Researcher: What surface does this 65-residue minibinder cover? Its target is a DUF1905 domain-containing protein from Cytophagales, possibly just one domain of it.

Target: MLELFNAQVILVKFPGKGGWTYAPVGELPFKPKTHFGVLKVRGRLDEVALDGAHLMPMGKGARFLPVNAALRKKLGKQAGDTVHLQLFAVEEPTAMTVSLDDFVECLADAPAAFHRFEALAPAQQRQWLGWVAAADTEEQQVARVETAVLLLAEGGKVPLG

Starting binder: MTREEKMKEIRRAMRLSLIWFRRMAAGFDEGELRALKERFIEEQKRKYPQATAEEIRQVLEEYLQ

This is the structural model for those sequences.
Amino acid sequence: MLELFNAQVILVKFPGKGGWTYAPVGELPFKPKTHFGVLKVRGRLDEVALDGAHLMPMGKGARFLPVNAALRKKLGKQAGDTVHLQLFAVEEPTAMTVSLDDFVECLADAPAAFHRFEALAPAQQRQWLGWVAAADTEEQQVARVETAVLLLAEGGKVPLG
Amino acid sequence: MTREEKMKEIRRAMRLSLIWFRRMAAGFDEGELRALKERFIEEQKRKYPQATAEEIRQVLEEYLQ
């Protein structure tokens, strides 16, 4: 269980119309691989447990914790107030996946590929999904879906590797 | 290539990333969503240098409607 942050911070209001409140966290002591730069965390603000919390990117490696109205109500605090923030990393089982439904949605603008995929036996469909899922990064998964669309439209087979 | 053809290609290329964006953004408030949108546009522009930030934003906003 890795503690990411344990300090008092001052809640800050983001400038602009309909401004929102956040707790600045700064740079983490390591650079986790994250989807869209967002890091799932758990912990607490004062005595209030965080549920479904994420550190959002702020630029130059810095991150922040959004503190919405419901959370501020539970805290009895607002921008300018000091809170005790304690955060731990959450071990995610995997990166975001590509389900059958996701893959089919990606075929929405490629009728030939859609028709070909729909006609495949389930085992063949699983081979395509398995190949996409085997990519090492999210960027590579996106590229594999793009390739799959083109190959399906042309009657091609699932690539080896 | 016409602008219409370019936008169609951008929509197709970004589809999986858009699906993941929607899933990530579930339950975000307006400020959180704004921050995530700016990060998304930055990342897509890096992946698809032929697309402008305006074009990427248009595709994102259309998808989220």
């Amino acid at each position: 269980m890795l503690e990411l942050f344990n300090a008092q911070v001052i809640l800050v209001k983001f400038p602009g119309k309909g401004g929102w409140t956040y707790a600045p966290v700064g740079e983490l002591p390591f650079k986790p691989k994250t989807h869209f730069g967002v890091l799932k965390v758990r912990g607490r603000l004062d005595e209030v447990a965080l549920d479904g919390a994420h550190l959002m990117p702020m630029g130059k490696g810095a991150r922040f914790l959004p503190v919405n109205a419901a959370l501020r109500k539970k805290l009895g605090k607002q921008a300018g107030d000091t809170v005790h923030l304690q955060l731990f990393a959450v071990e995610e089982p995997t990166a975001m996946t590509v389900s059958l439904d996701d893959f089919v949605e990606c075929l929405a603008d490629a009728p030939a590929a859609f028709h070909r995929f729909e006609a495949l036996a389930p085992a063949q469909q699983r081979q395509w999904l398995g190949w996409v899922a085997a990519a090492d990064t999210e960027e590579q998964q996106v590229a594999r879906v793009e390739t799959a669309v083109l190959l399906l439209a042309e009657g091609g087979k699932v690539p080896l590797g | 290539m016409t602008r219409e053809e370019k936008m169609k290609e951008i929509r197709r290329a970004m589809r999986l990333s858009l699906i993941w964006f929607r899933r990530m953004a579930a339950g975000f408030d307006e400020g959180e969503l704004r921050a995530l949108k700016e990060r998304f546009i930055e990342e897509q522009k890096r992946k698809y240098p032929q697309a402008t930030a305006e074009e990427i934003r248009q595709v994102l906003e259309e998808y989220l409607q």

Modeller: It covers a helical region where acidic side chains surround nonpolar ones, along with neighboring loops and strands rich in aromatics and methionine. Every structure and binding outcome here is computed, and none is measured.

Researcher: Binder W20, in helix 1, touches target H35, F36, M96, E138, Q141 and V142, and hydrogen-bonds to the T97 backbone. What does W20F do?

Modeller: Predicted affinity is about the same, so the starting design remains the current lead. Phenylalanine loses the hydrogen bond but keeps target H35, F36 and M96 and reaches V98, suggesting that nonpolar packing can compensate.

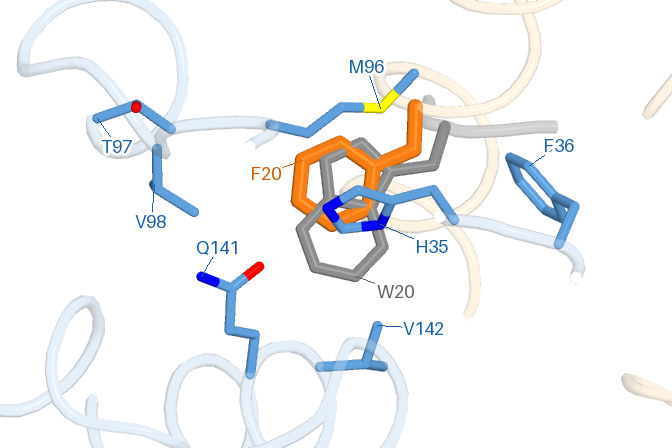
W20F near target H35, F36, M96 and V98, with the old side chain gray, the new one orange and target residues blue. Dashes in these pictures mark polar contacts in a single prediction; a bond that most other predictions lack is treated as absent in the text.

Researcher: Binder I19 rests against target D102 and E105. What about I19W?

Modeller: Predicted affinity is far lower. The variant has no reliable pose, so I can only suspect that the indole is too bulky here.

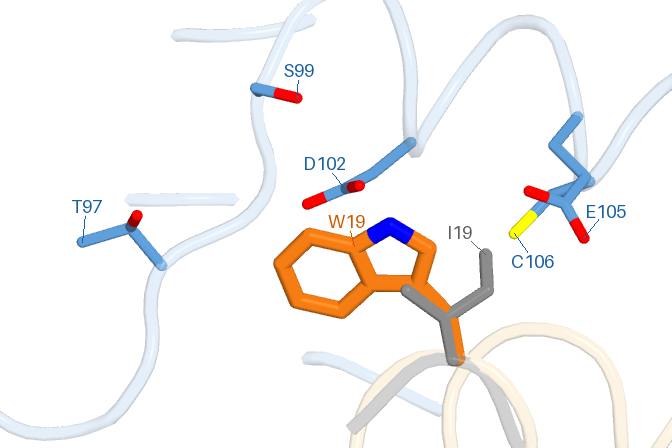
I19W laid onto the earlier design's pose, near target D102, E105 and C106.

Researcher: In helix 2, binder G31 just grazes the target's own W20. How does G31F fare?

Modeller: It is predicted to boost binding and becomes the current lead. The ring nestles among target F14, W20, Y22, F64 and P66. Covering that aromatic patch probably outweighs the loss of binder W20's hydrogen bond and of binder M24's contact with target M96.

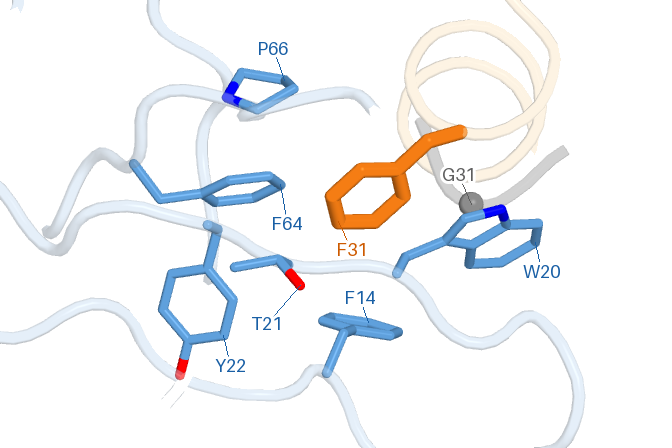
G31F with target F14, W20, Y22, F64 and P66.

Researcher: Binder W20 now touches target H35, F36, M96 and E138. And with W20Y?

Modeller: That makes a poorer predicted binder. Tyrosine hydrogen-bonds to target Q141 but leaves F36, and binder R22 loses its salt bridge to target E105. Since phenylalanine is tolerated in the starting design, the hydroxyl may suit this partly nonpolar site less well.

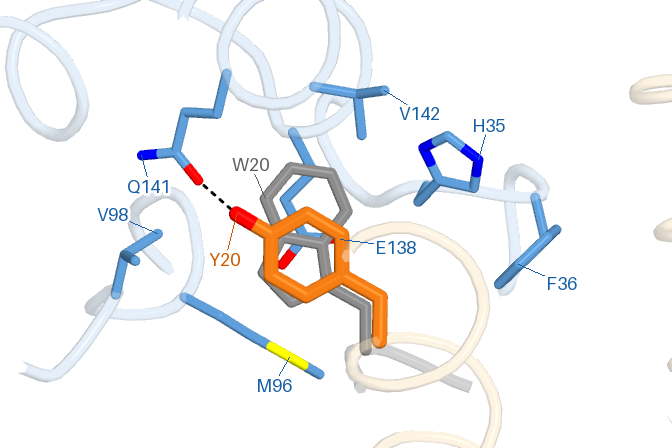
W20Y with target H35, F36, M96 and Q141.

Researcher: Suppose W20F comes with R22Y and F31Q, altering that same site, the bridge to target E105 and the ring on the aromatic patch?

Modeller: Predicted binding drops sharply. Binder F20 touches target M96, E138 and V142, binder Y22 finds no stable partner, and Q31 keeps only target W20. Uncovering the patch is a plausible cause, though the changes aren't separated.

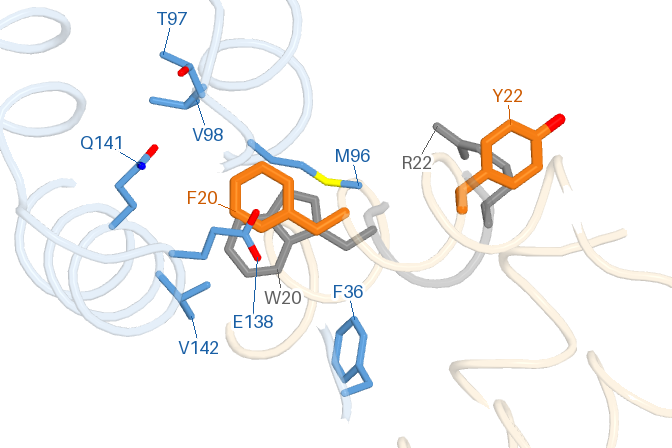
W20F and R22Y with target M96, E138 and V142.

Researcher: Binder R12 skims target D109, V149 and L150, while binder A35 sits on target M56. What of R12Y with A35L?

Modeller: The pair is predicted to diminish binding. Y12 meets target E146 and V149, bonding to the E146 backbone, and L35 touches target F14, M56 and F64. However, binder R15 loses its bridge to target E105, and binder F28 and F31 lose target M56 and Y22, respectively. The added bulk may unsettle existing contacts.

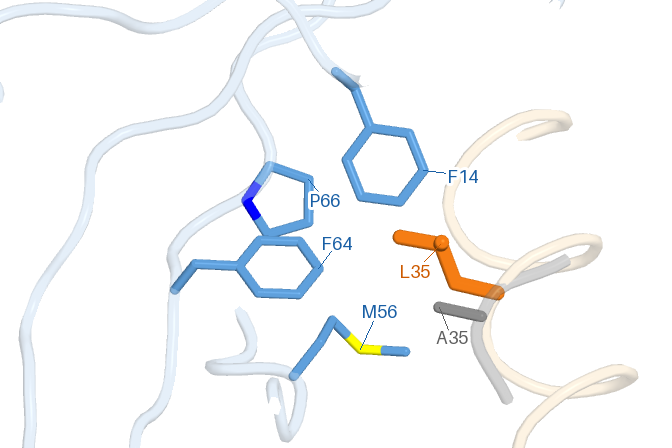
A35L with target F14, M56, F64 and P66.

Researcher: Binder R15 lies against target C106 and forms salt bridges with E105 and D109, while binder R23 pairs with target D102. What happens with R15Y and R23Y?

Modeller: The variant is a much poorer predicted binder, with no dependable placement on the target. This acidic surface probably needs positive partners, although I can't say which arginine matters more.

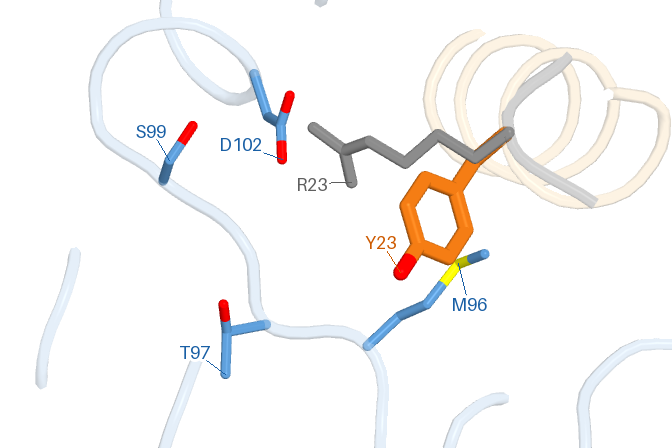
R23Y laid onto the earlier design's pose, near target M96, T97 and D102.

Researcher: How about W20Y with R34A and R46K? Binder W20 occupies the site by target M96, binder R34 touches target W20, and binder R46 has no lasting contact.

Modeller: Predicted affinity is essentially unchanged, and the G31F design stays the current lead. Y20 bonds to target Q141, this time retaining F36. A34 still touches target W20, and K46 remains free. The accompanying changes may offset the tyrosine's cost, but the contacts don't show how.

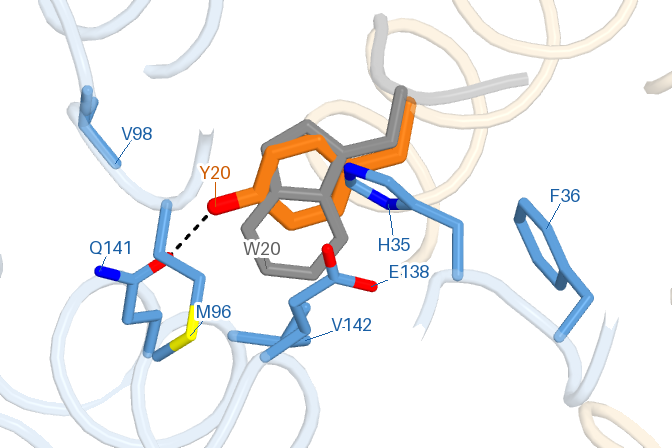
W20Y with target H35, F36, E138 and Q141.

Researcher: And A35F alone, replacing the alanine on target M56?

Modeller: Predicted affinity is lower. The ring reaches target F14 and F64, but binder F28 and F31 again lose target M56 and Y22. The variant containing A35L shares those losses, suggesting that a large residue here crowds its neighbors.

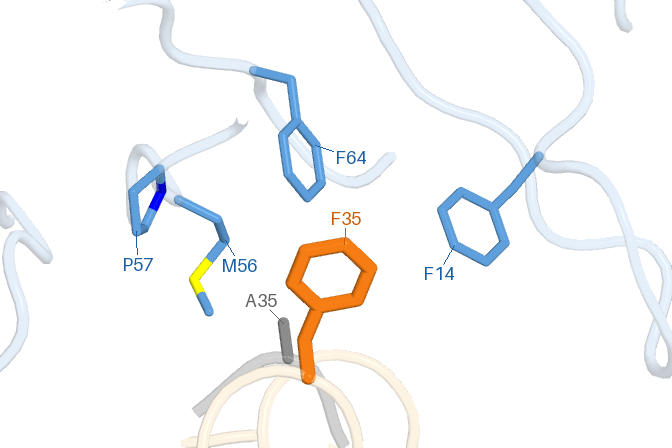
A35F with target F14, M56, P57 and F64.

Researcher: Binder D29 brushes target N68, R34 leans on target W20, and Y48 hydrogen-bonds to target E146. What do D29T, R34G and Y48F do together?

Modeller: They give a better predicted binder, and all carry into the current lead. T29 only grazes target W20, while G34 and F48 make no sustained contact. Elsewhere, binder W20 regains its bond to target T97, F28 reaches target V38 and A35 reaches target P57, though other packing is lost. The binder may settle more favorably, but no single change earns the credit.

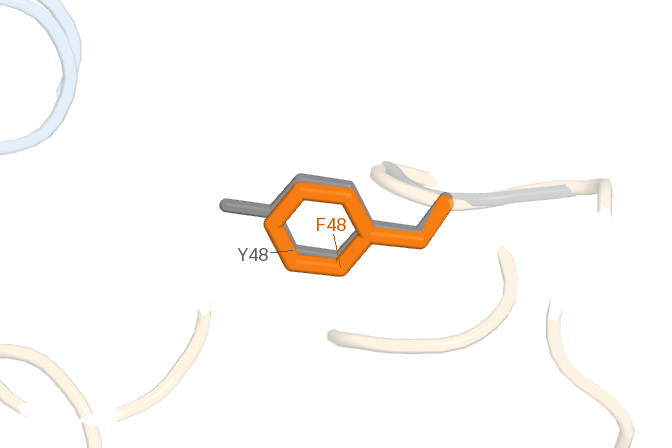
Y48F with the old binder laid onto the new pose and no target residue close enough to draw.

Researcher: Consider W20H, F31Y and E43D. Binder W20 holds the site around target M96 and T97, F31 covers the aromatic patch, and E43 touches target F36.

Modeller: Together they are predicted to diminish binding greatly. H20 hydrogen-bonds to target E138 but loses F36, T97 and V142. Y31 retains only target W20, and D43 scarcely reaches target F36. More polar rings likely suit these sites poorly, though the blame can't be divided.

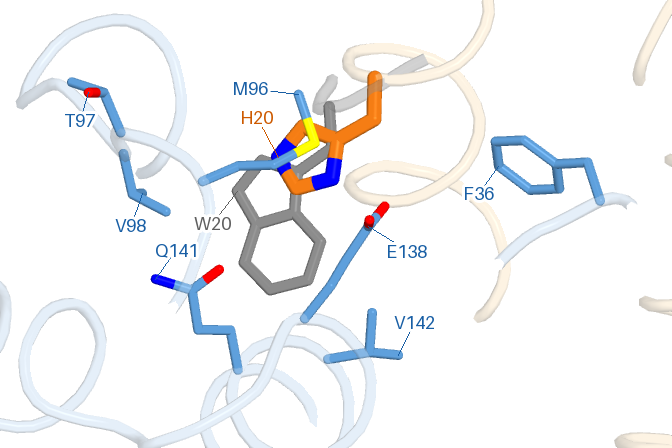
W20H with target F36, M96, T97 and E138.

Researcher: What about I19R with F40M? Binder I19 lies against target D102 and E105, and binder F40 against target F36.

Modeller: Predicted binding weakens. R19 does form a salt bridge with target D102, and M40 keeps target F36, but binder R22 loses target E105 and M24 loses target V38. Another arginine may compete with its neighbors, or methionine may replace the ring imperfectly.

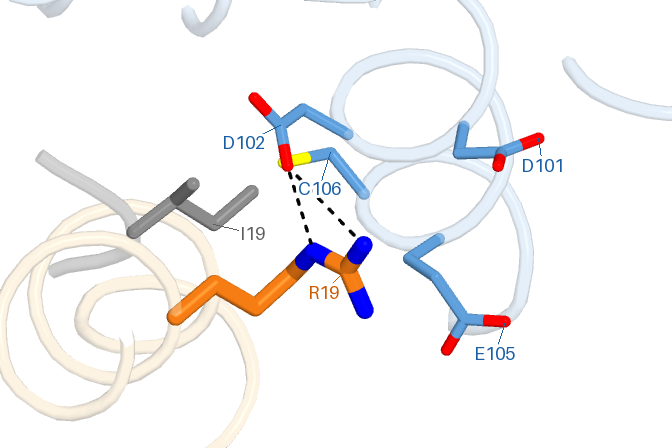
I19R with target D101, D102, E105 and C106.

Researcher: Binder M24 touches target F36 and V38, while F48 has no regular partner. How do M24N and F48Y compare?

Modeller: Predicted affinity is higher, making this the current lead. N24 lies against target F36 and M96, and the restored Y48 bonds to target E146 again. Either could explain the gain, which comes despite binder R22 losing target E105 and binder E43 losing target F36.

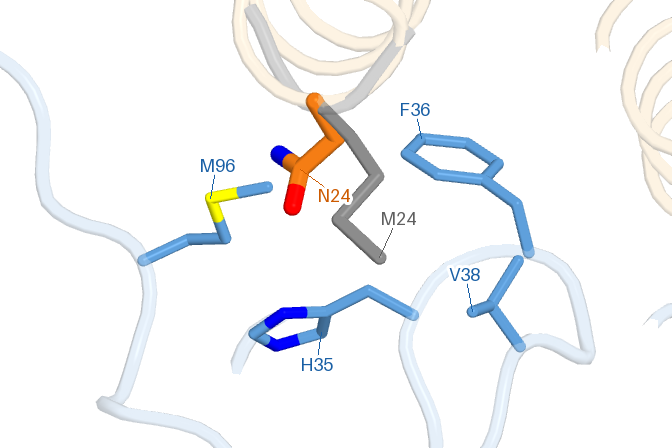
M24N with target H35, F36, V38 and M96.

Researcher: Binder R39 touches target F36, G37 and P57, close to the positive target R63. What does R39E do?

Modeller: Predicted binding hardly moves, and the change isn't kept. Glutamate touches the same residues without the like-charge pairing, so charge here seems to matter little.

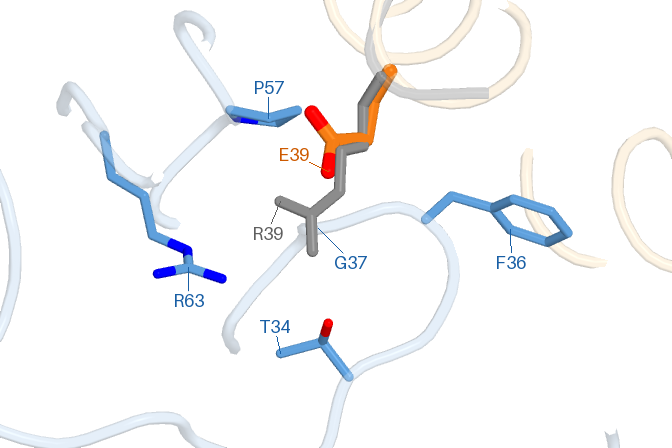
R39E with target F36, G37, P57 and R63.

Researcher: Take K8R, W20Y and E32Q. Binder K8 has no steady partner, W20 touches target M96, E138 and V142 and bonds to T97, and binder E32 rests on target M56 and P66.

Modeller: This variant has lower predicted affinity. R8 stays free and Q32 keeps the same partners, while Y20 bonds to target Q141 and the V98 backbone in place of T97. Binder F31 also loses target Y22. The new tyrosine is a reasonable suspect given its result alone, but it isn't isolated here.

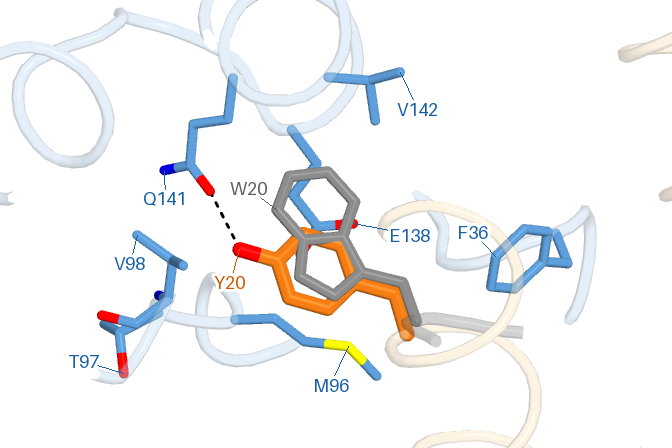
W20Y with target M96, T97, V98 and Q141.

Researcher: Binder G34 makes no persistent contact. What about G34M?

Modeller: Predicted affinity stays level, so the current lead stands. Methionine reaches target F14 and W20, but packing at what may be the patch's exposed rim apparently adds little.

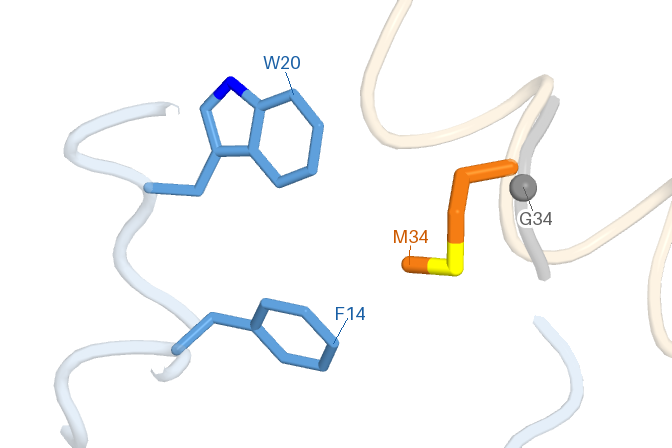
G34M with target F14 and W20.

Researcher: Which design is best overall?

Modeller: The one carrying M24N, D29T, G31F and R34G, with Y48 restored. It is a far better predicted binder than the start, and its interface is modelled with confidence.

Final binder: MTREEKMKEIRRAMRLSLIWFRRNAAGFTEFELGALKERFIEEQKRKYPQATAEEIRQVLEEYLQ

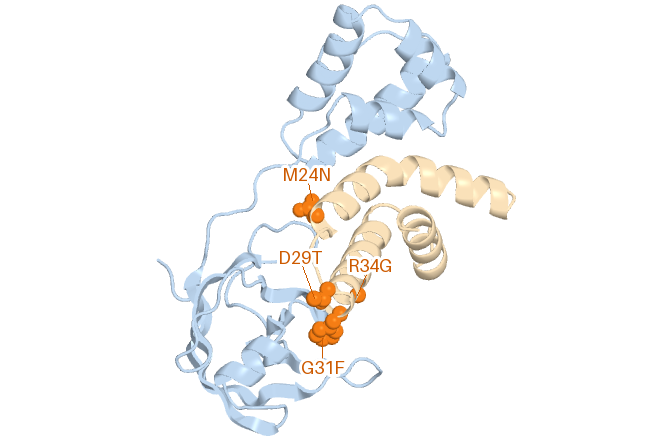
The final complex, with the target pale blue, the binder pale orange and side chains that differ from the start as orange spheres.

Researcher: So what does this target want from a binder?

Modeller: Along helix 1, the predictions favor arginines at 15 and 23 facing target D102, E105 and D109, with compact I19 between them and L16 against target V98, C106, V142 and V145. Binder position 20 suits a largely nonpolar ring, either tryptophan or, in the starting design, phenylalanine.

The clearest gain is phenylalanine at binder position 31, against target F14, W20, Y22 and F64, with a small alanine nearby at 35. The best design also sets F21, N24 and F40 against target F36, and F28 and L36 against target V38 and M56. Its Y48 and Y63 hydrogen-bond to target E146 and E105, though none of these supporting residues is tested alone.

The predictions argue against bulk at binder positions 19 and 35, more polar replacements at 20 and 31, and removing R15 and R23 together. Extra contacts aren't enough in themselves, especially when they displace existing ones.